User: An isoleucine sits among aromatic and charged neighbors on the strands of this site. The target is peptide-methionine (R)-S-oxide reductase from Bacteroidota, and the design is a 64-residue minibinder.

Target sequence: MKFIAMLLALSSLQMCSQVKQPTNSQKMENSTAKNNPYYSRTDRTKLNVPNTEWKKILSPEVYAIAREADTERPFTGKYNEFDELGEYYCTVCGNHLFRSDSKFSSTCGWPSFFEADKEGVAYHRDSSHGMERIEVVCKRCDSHLGHVFNDGPPPTGMRYCMNSVSLDFVGDSEK

Starting binder: QQEEQQEQVIDILDFLIDLMAETGDVSEEYVRFALSLAQNKVLSQEQKEKYQKKIEELMKKQQQ

The two are predicted to dock like this:
């Protein structure tokens, strides 16, 4: 009994490890079909992939936020109070967006940055909800990331208010 | 670095100015945002004056 419980506990601890193969028979597609063929952290070439293809690849939550410009609920995103050092990439396509050094603590309920990668983001007008805001999108795939405001901290005075669902973090210790 | 931060501020300034010029829609919120950026401390004095002038020209055109 104790050895079985220890082995199960070790399996549970190893479960956070990617080397533990989940059930992979017909779900072997998970290693291939879960792969987003457009995701690249090094290829920044503009993508022109229709939403009908993104809907097949992306989870419903990611699709709703990144492709339909839905907003994640405040204080629910995994990066809201996250402070690890590393890089933030577009969840949809892997384009580089932010460094952890520009992340700051805010009480608005979404992860906030004062500086974006110039080649990572682009801007659109957003007149929705009776407000005039500046939408921030991924420059490579046009996925919705969030909005930018001018009430941020030095040095830039900017606050990039981002949906955690649109961000894919890679820690410096993982490199 | 100050140059990368200048480029970020300039990118948003250029976006706002182009948006207002192309649409003819000079919203009060976008003007305030642009004027605030044109006074940002990361910009050189020459850049501040350049963008302040551009925004004032847009406002003048839109007031007609």
């Amino acid at each position: 009994m104790k050895f079985i419980a220890m082995l199960l506990a070790l399996s549970s601890l190893q479960m956070c490890s990617q080397v533990k193969q989940p059930t992979n028979s017909q779900k072997m597609e998970n290693s291939t079909a879960k792969n987003n063929p457009y995701y690249s952290r090094t290829d920044r070439t503009k993508l022109n992939v229709p939403n009908t293809e993104w809907k097949k690849i992306l989870s419903p939550e990611v699709y709703a936020i990144a492709r339909e410009a839905d907003t994640e609920r405040p204080f629910t995103g995994k990066y809201n109070e996250f402070d690890e050092l590393g890089e933030y990439y577009c969840t949809v396509c892997g384009n580089h967006l932010f460094r952890s050094d520009s992340k700051f603590s805010s009480t608005c309920g979404w992860p906030s940055f004062f500086e974006a990668d110039k080649e990572g983001v682009a801007y659109h007008r957003d007149s929705s909800h009776g407000m005039e805001r500046i939408e921030v999108v991924c420059k490579r795939c046009d996925s919705h990331l969030g909005h930018v405001f001018n009430d941020g901290p030095p040095p830039t005075g900017m606050r990039y208010c981002m949906n955690s669902v649109s961000l894919d973090f890679v820690g410096d210790s993982e490199k | 670095q100050q140059e990368e931060q200048q480029e970020q501020v300039i990118d948003i300034l250029d976006f706002l100015i182009d948006l207002m010029a192309e649409t003819g829609d000079v919203s009060e919120e976008y003007v305030r945002f642009a004027l605030s950026l044109a006074q940002n401390k990361v910009l050189s004095q020459e850049q501040k004056e350049k963008y302040q002038k551009k925004i004032e020209e847009l406002m003048k055109k839109q007031q007609q």

How should I read the comparisons?

Expert: All structures and outcomes here are computed, and none is measured. Each candidate carries one replacement in the binder and is compared with the parent, the best design so far.

User: What does p.Tyr30Asp do in the second helix?

Expert: Predicted affinity is lower. The binder's Tyr30 rests against the target's Arg125 and Glu132, hydrogen bonding to Glu132 and the Arg133 backbone. With aspartate, the binder cannot be placed reliably. Losing the ring and putting an acid near Glu132 may both contribute.

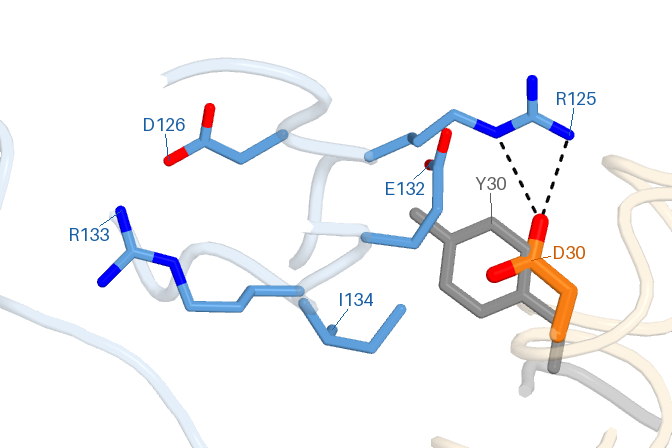
The p.Tyr30Asp site, with the old side chain gray, the new one orange, and target residues including Arg125 and Glu132 blue. These views use one predicted model apiece and draw its polar contacts as dashes; only those that persist from model to model count as bonds in the text.

User: And p.Glu4Ala, in the first helix?

Expert: Predicted binding is essentially unchanged. Glu4 lies near the target's similarly charged Glu115, which alanine only grazes. That repulsion apparently costs little.

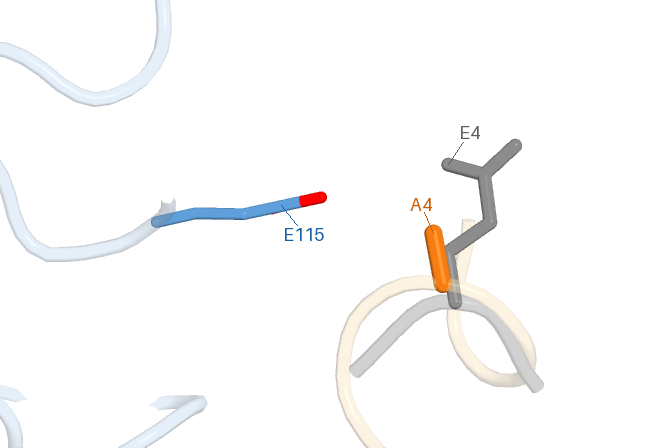
The p.Glu4Ala replacement beside target Glu115.

User: How does p.Gln8Ile fare, a turn farther along?

Expert: Computed binding holds level. Glutamine hydrogen bonds to the target backbone at Phe114 and Ala116 and touches Glu115 and Tyr160. Isoleucine gives up the bonds but lies against Glu115, Ala116 and Tyr160, perhaps an even trade. The parent keeps glutamine.

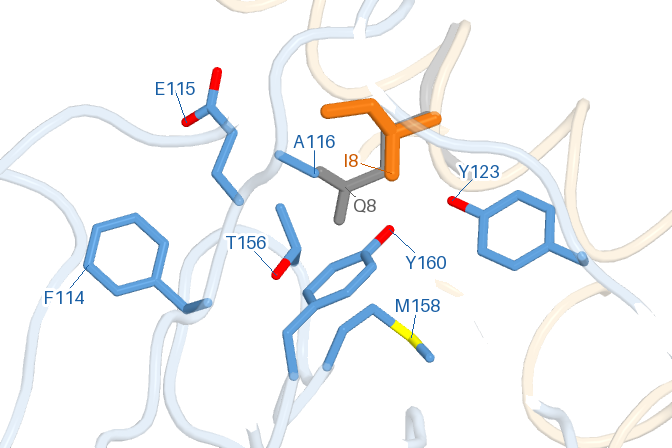
The p.Gln8Ile replacement with target Phe114, Glu115, Ala116 and Tyr160.

User: What about p.Tyr30Asn?

Expert: Predicted affinity is much lower, and no dependable bound structure emerges. Since neutral asparagine also fares poorly, aspartate's charge is unlikely to be the whole story. Both probably fall short of the surface tyrosine covers on the target's Arg125 and Glu132.

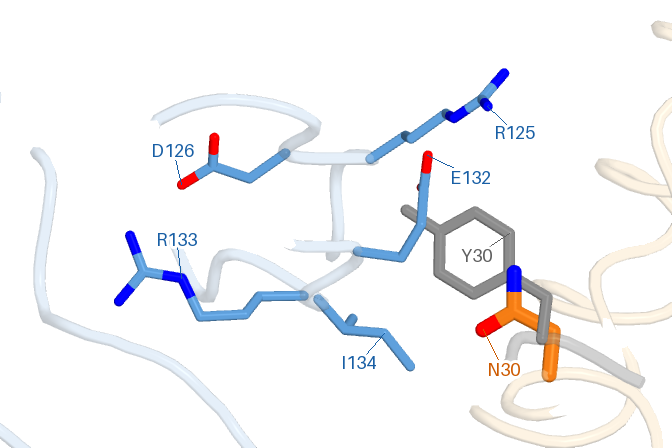
The p.Tyr30Asn replacement near target Arg125, Glu132 and Arg133.

User: What happens with p.Phe33Leu, on that same helix?

Expert: This candidate is expected to be a weaker binder. Phe33 spans the target's Ile134, Val148, Phe149, Asn150 and Met158, while leucine reaches only Ile134 and Asn150. It seems too small for this largely hydrophobic patch.

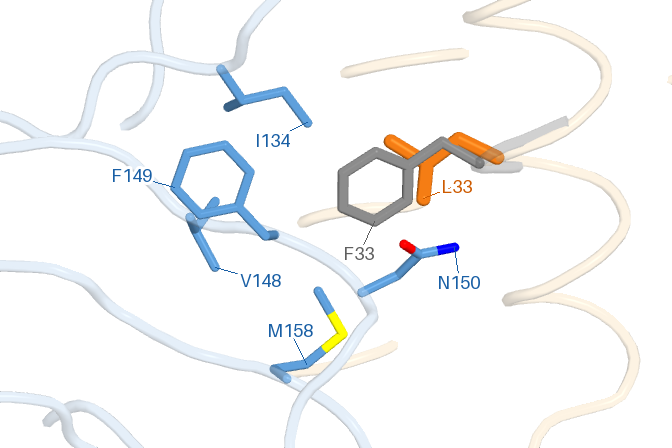
The p.Phe33Leu replacement with target Ile134, Val148, Phe149, Asn150 and Met158.

User: And p.Phe15Tyr, in the first helix?

Expert: Computed binding goes down sharply. Phe15 nestles against the target's Tyr123, His124 and Ile134, but the tyrosine candidate has no trustworthy placement. The added hydroxyl may be hard to accommodate there.

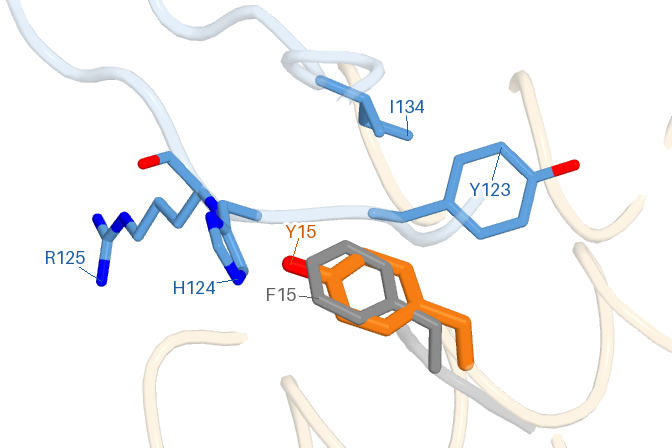
The p.Phe15Tyr replacement among target Tyr123, His124, Arg125 and Ile134.

User: What does p.Phe15Glu give?

Expert: Predicted binding is greatly reduced, again with an uncertain binding mode. Glutamate removes the ring that meets the target's Tyr123 and Ile134, and shielding a charge from water there would probably be costly.

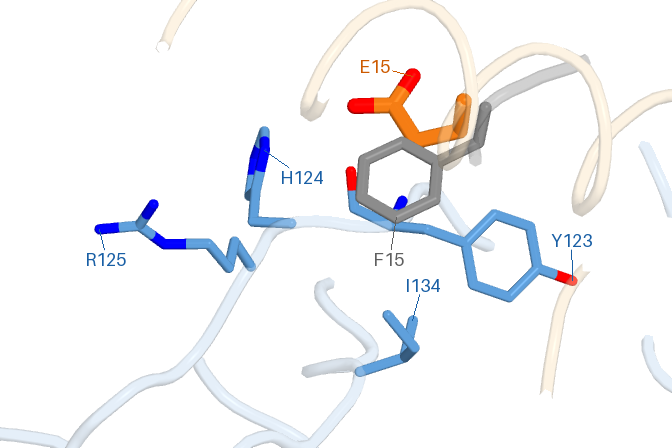
The p.Phe15Glu replacement near target Tyr123, His124 and Ile134.

User: How about p.Tyr30Phe?

Expert: Predicted affinity is about the same. Tyrosine's hydrogen bonds disappear, but the ring still lies along the target's Arg125, Glu132 and Arg133. In this parent the ring appears sufficient, though tyrosine stays.

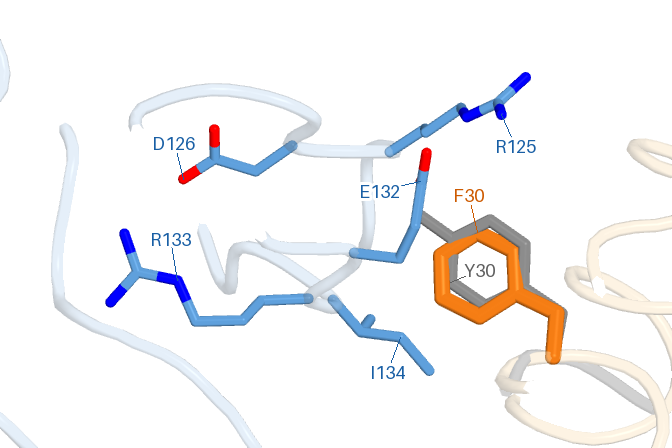
The p.Tyr30Phe replacement with target Arg125, Glu132 and Arg133.

User: What follows from p.Gln5Glu, early in the first helix?

Expert: Computed binding goes down. Both side chains touch the target's Pro155 and Thr156, but glutamate brings negative charge close to Glu115. Repulsion is a plausible cause, even though it seems to matter little at binder position 4.

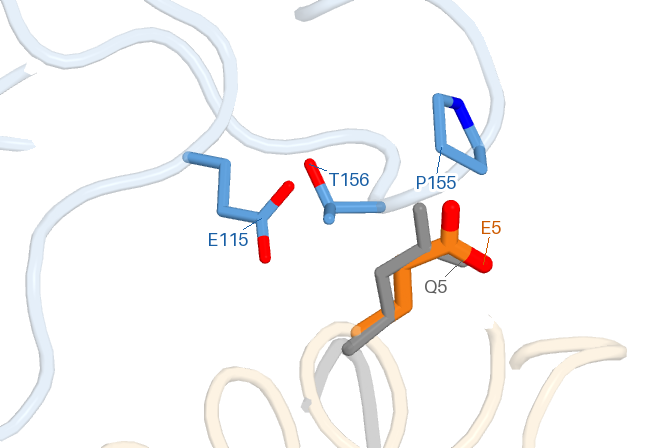
The p.Gln5Glu replacement with target Glu115, Pro155 and Thr156.

User: And p.Ser27Pro, in the loop between those helices?

Expert: Predicted binding is improved, and this candidate becomes the parent. Serine contacts the target's Glu132, whereas proline also meets Arg125. The binder's Tyr30 gains contact with Ile134 and a hydrogen bond to the Asp126 backbone, while its Asp25 loses a salt bridge to Arg125. Proline restricts the backbone, so it may hold the loop in a way that seats Tyr30 better.

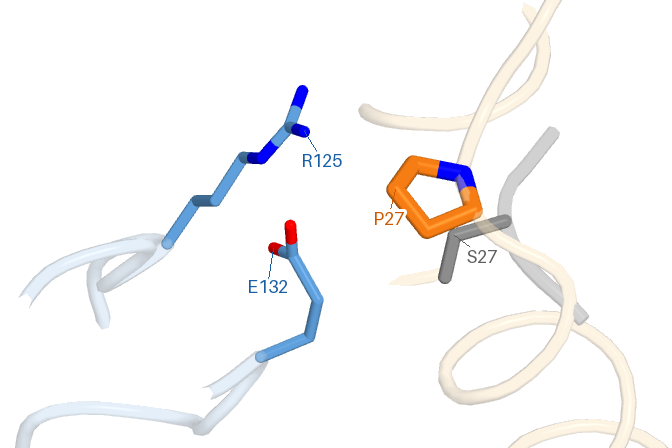
The p.Ser27Pro replacement beside target Arg125 and Glu132.

User: What does p.Phe33His do to this parent?

Expert: Predicted affinity is far lower. Histidine keeps the target's Ile134 and Asn150 but loses Phe149 and Met158, and the binder's Ser36 no longer hydrogen bonds to Asn150. Like leucine, it probably covers too little of the patch, and it is more polar besides.

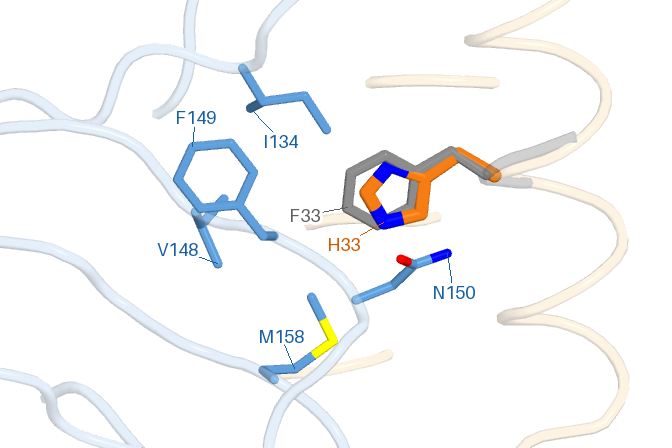
The p.Phe33His replacement with target Ile134, Phe149, Asn150 and Met158.

User: And p.Tyr30Phe with Pro27 present?

Expert: Now it is expected to be a much weaker binder. The ring keeps its neighbors, but hydrogen bonds to the target's Glu132 and the backbone of Asp126 and Arg133 vanish. The binder's Glu29 also loses touch with Glu132. The proline loop seems to make tyrosine's hydrogen bonding matter more, so tolerance in one parent need not carry over to another.

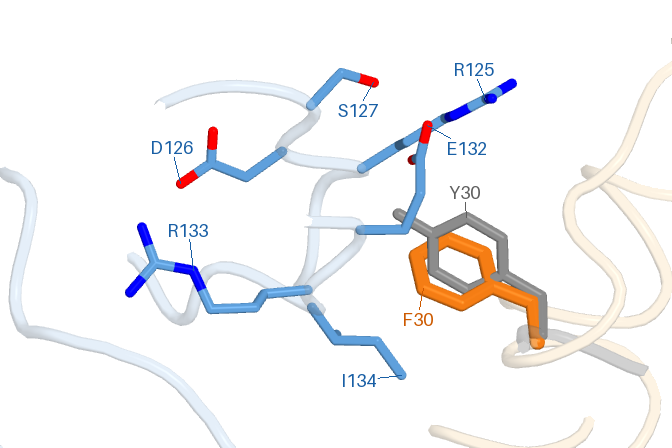
The p.Tyr30Phe replacement with target Arg125, Asp126, Glu132, Arg133 and Ile134.

User: What about p.Asn40Pro, in the loop after the second helix?

Expert: Predicted binding is strongly reduced. Asn40 hydrogen bonds to the target's Thr156 backbone, while proline merely brushes Pro155 and Thr156. The binder's Phe33 gains contact with Val148 and its Val42 with Pro155, but Tyr30 loses its bond to Asp126. These scattered changes suggest the binder shifts as well as losing an anchor.

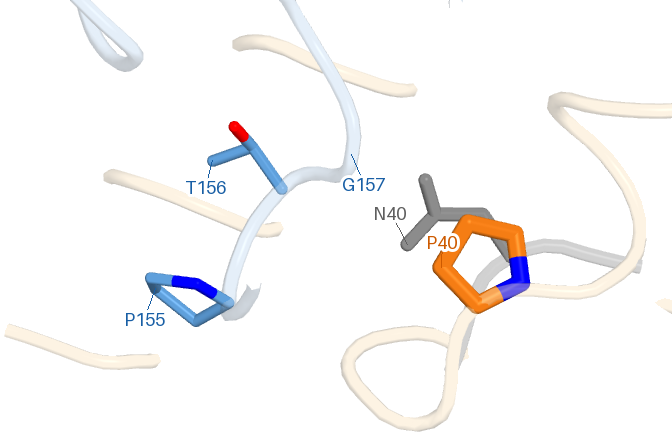
The p.Asn40Pro replacement near target Pro155, Thr156 and Gly157.

User: How does p.Gln5Ile compare?

Expert: Predicted affinity is lower. In this parent Gln5 hydrogen bonds to the target's Glu115. Isoleucine still touches Pro155 and Thr156 but cannot make that bond, and the binder's Ser36 loses its bond to Asn150. Together with the glutamate result, this suggests a neutral polar side chain suits the position.

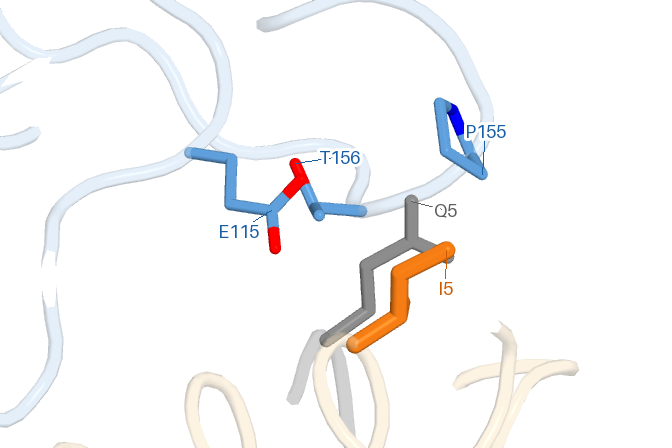
The p.Gln5Ile replacement with target Glu115, Pro155 and Thr156.

User: And p.Phe15His?

Expert: Computed binding goes down steeply. Phe15 now contacts the target's Arg125 along with Tyr123, His124 and Ile134, but histidine yields no convincing bound arrangement. A smaller, polar ring appears to be a poor substitute.

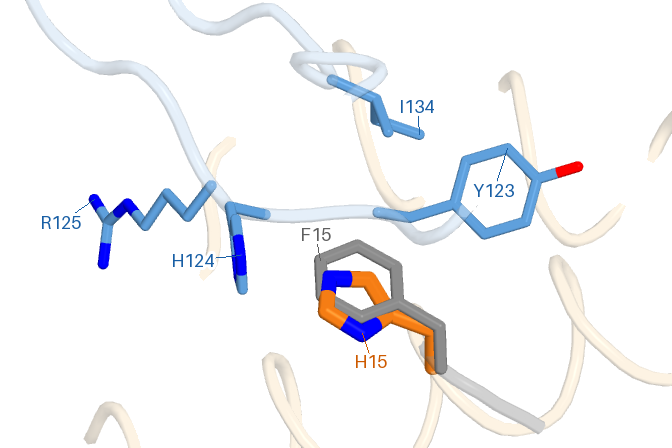
The p.Phe15His replacement among target Tyr123, His124, Arg125 and Ile134.

User: What does p.Phe15Tyr do alongside Pro27?

Expert: Predicted affinity is again much lower. Tyrosine keeps the target's Tyr123 and His124 and hydrogen bonds to the Arg125 backbone, but loses Ile134. The binder's Glu7 also parts from Lys118. The new bond apparently cannot make up for the lost nonpolar fit.

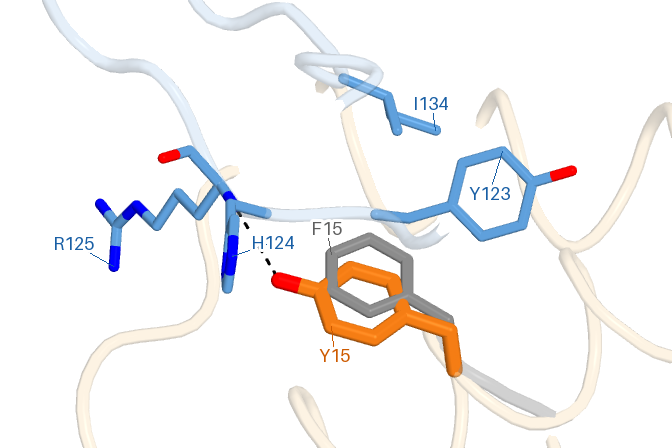
The p.Phe15Tyr replacement with target Tyr123, His124, Arg125 and Ile134.

User: And p.Gln8Ile in this parent?

Expert: Computed binding goes up, making this candidate the parent. Glutamine's bonds to the target backbone at Phe114 and Ala116 give way to isoleucine resting against Ala116, Lys118 and Tyr160. The binder's Ile12 also reaches Val148. A snugger hydrophobic fit may explain the gain, though the contacts do not settle why it requires Pro27.

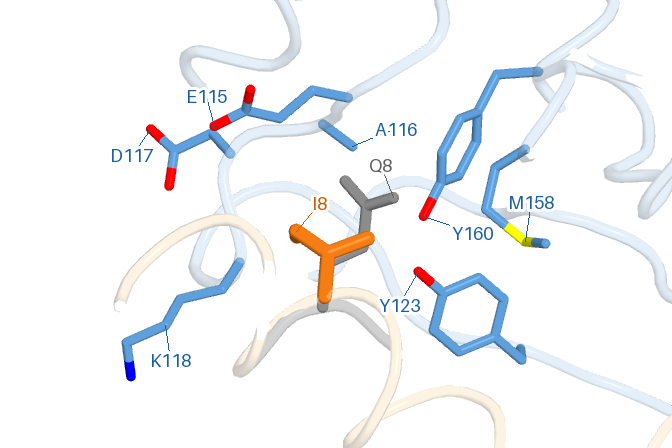
The p.Gln8Ile replacement with target Ala116, Lys118 and Tyr160.

User: What does p.Lys41Gln do, in the loop after the second helix?

Expert: Predicted binding is about unchanged, so lysine stays. Lys41 has no consistent target contact, while glutamine hydrogen bonds to the Pro155 backbone. A bond at the interface's edge may gain little over bonding to water.

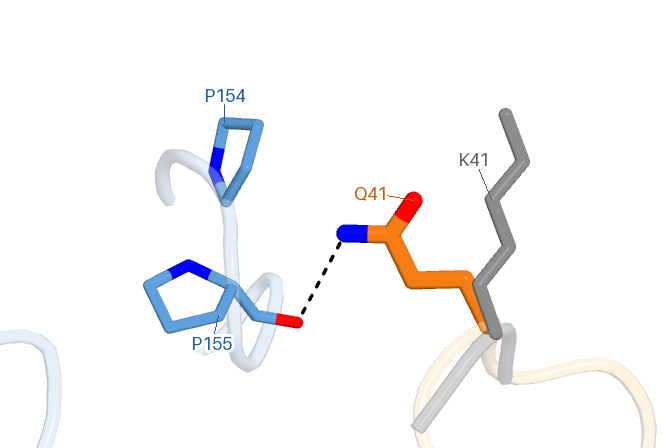
The p.Lys41Gln replacement near target Pro154 and Pro155.

User: Which design comes out best overall?

Expert: The one carrying p.Gln8Ile/p.Ser27Pro. It is expected to be a much stronger binder than the start, and its interface is modelled with confidence.

Final binder: QQEEQQEIVIDILDFLIDLMAETGDVPEEYVRFALSLAQNKVLSQEQKEKYQKKIEELMKKQQQ

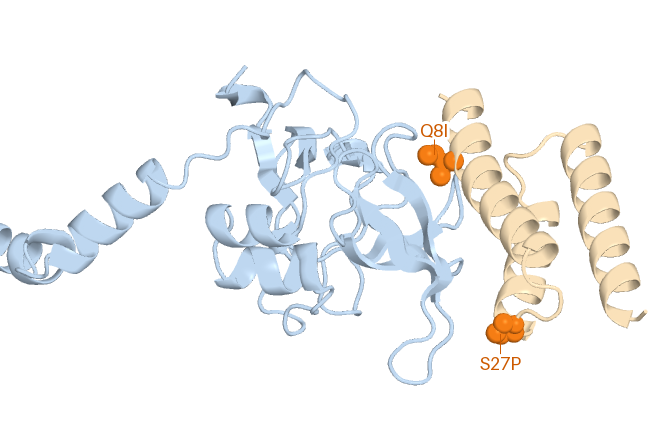
The whole final complex, with the target pale blue, the binder pale orange, and the changed side chains Ile8 and Pro27 as orange spheres.

User: What does this target want from a binder?

Expert: The predictions favor aromatic side chains gathered around the target's Ile134. Binder position 15 suits phenylalanine, facing Tyr123 and His124, and so does position 33, reaching Phe149 and Met158. Position 30 suits tyrosine, with its ring against Arg125 and Glu132 and hydrogen bonds that count once proline occupies position 27. With that proline, position 8 favors isoleucine against Ala116 and Tyr160. Neutral amides fit the edges, with binder Gln5 bonding to the target's Glu115 and Asn40 to its Thr156 backbone.

The predictions argue against polar or charged side chains at binder position 15, even tyrosine, and against smaller ones at 30 or 33. They also disfavor glutamate or isoleucine at 5 and proline at 40. The replacements tried at 4 and 41 make little difference to predicted binding.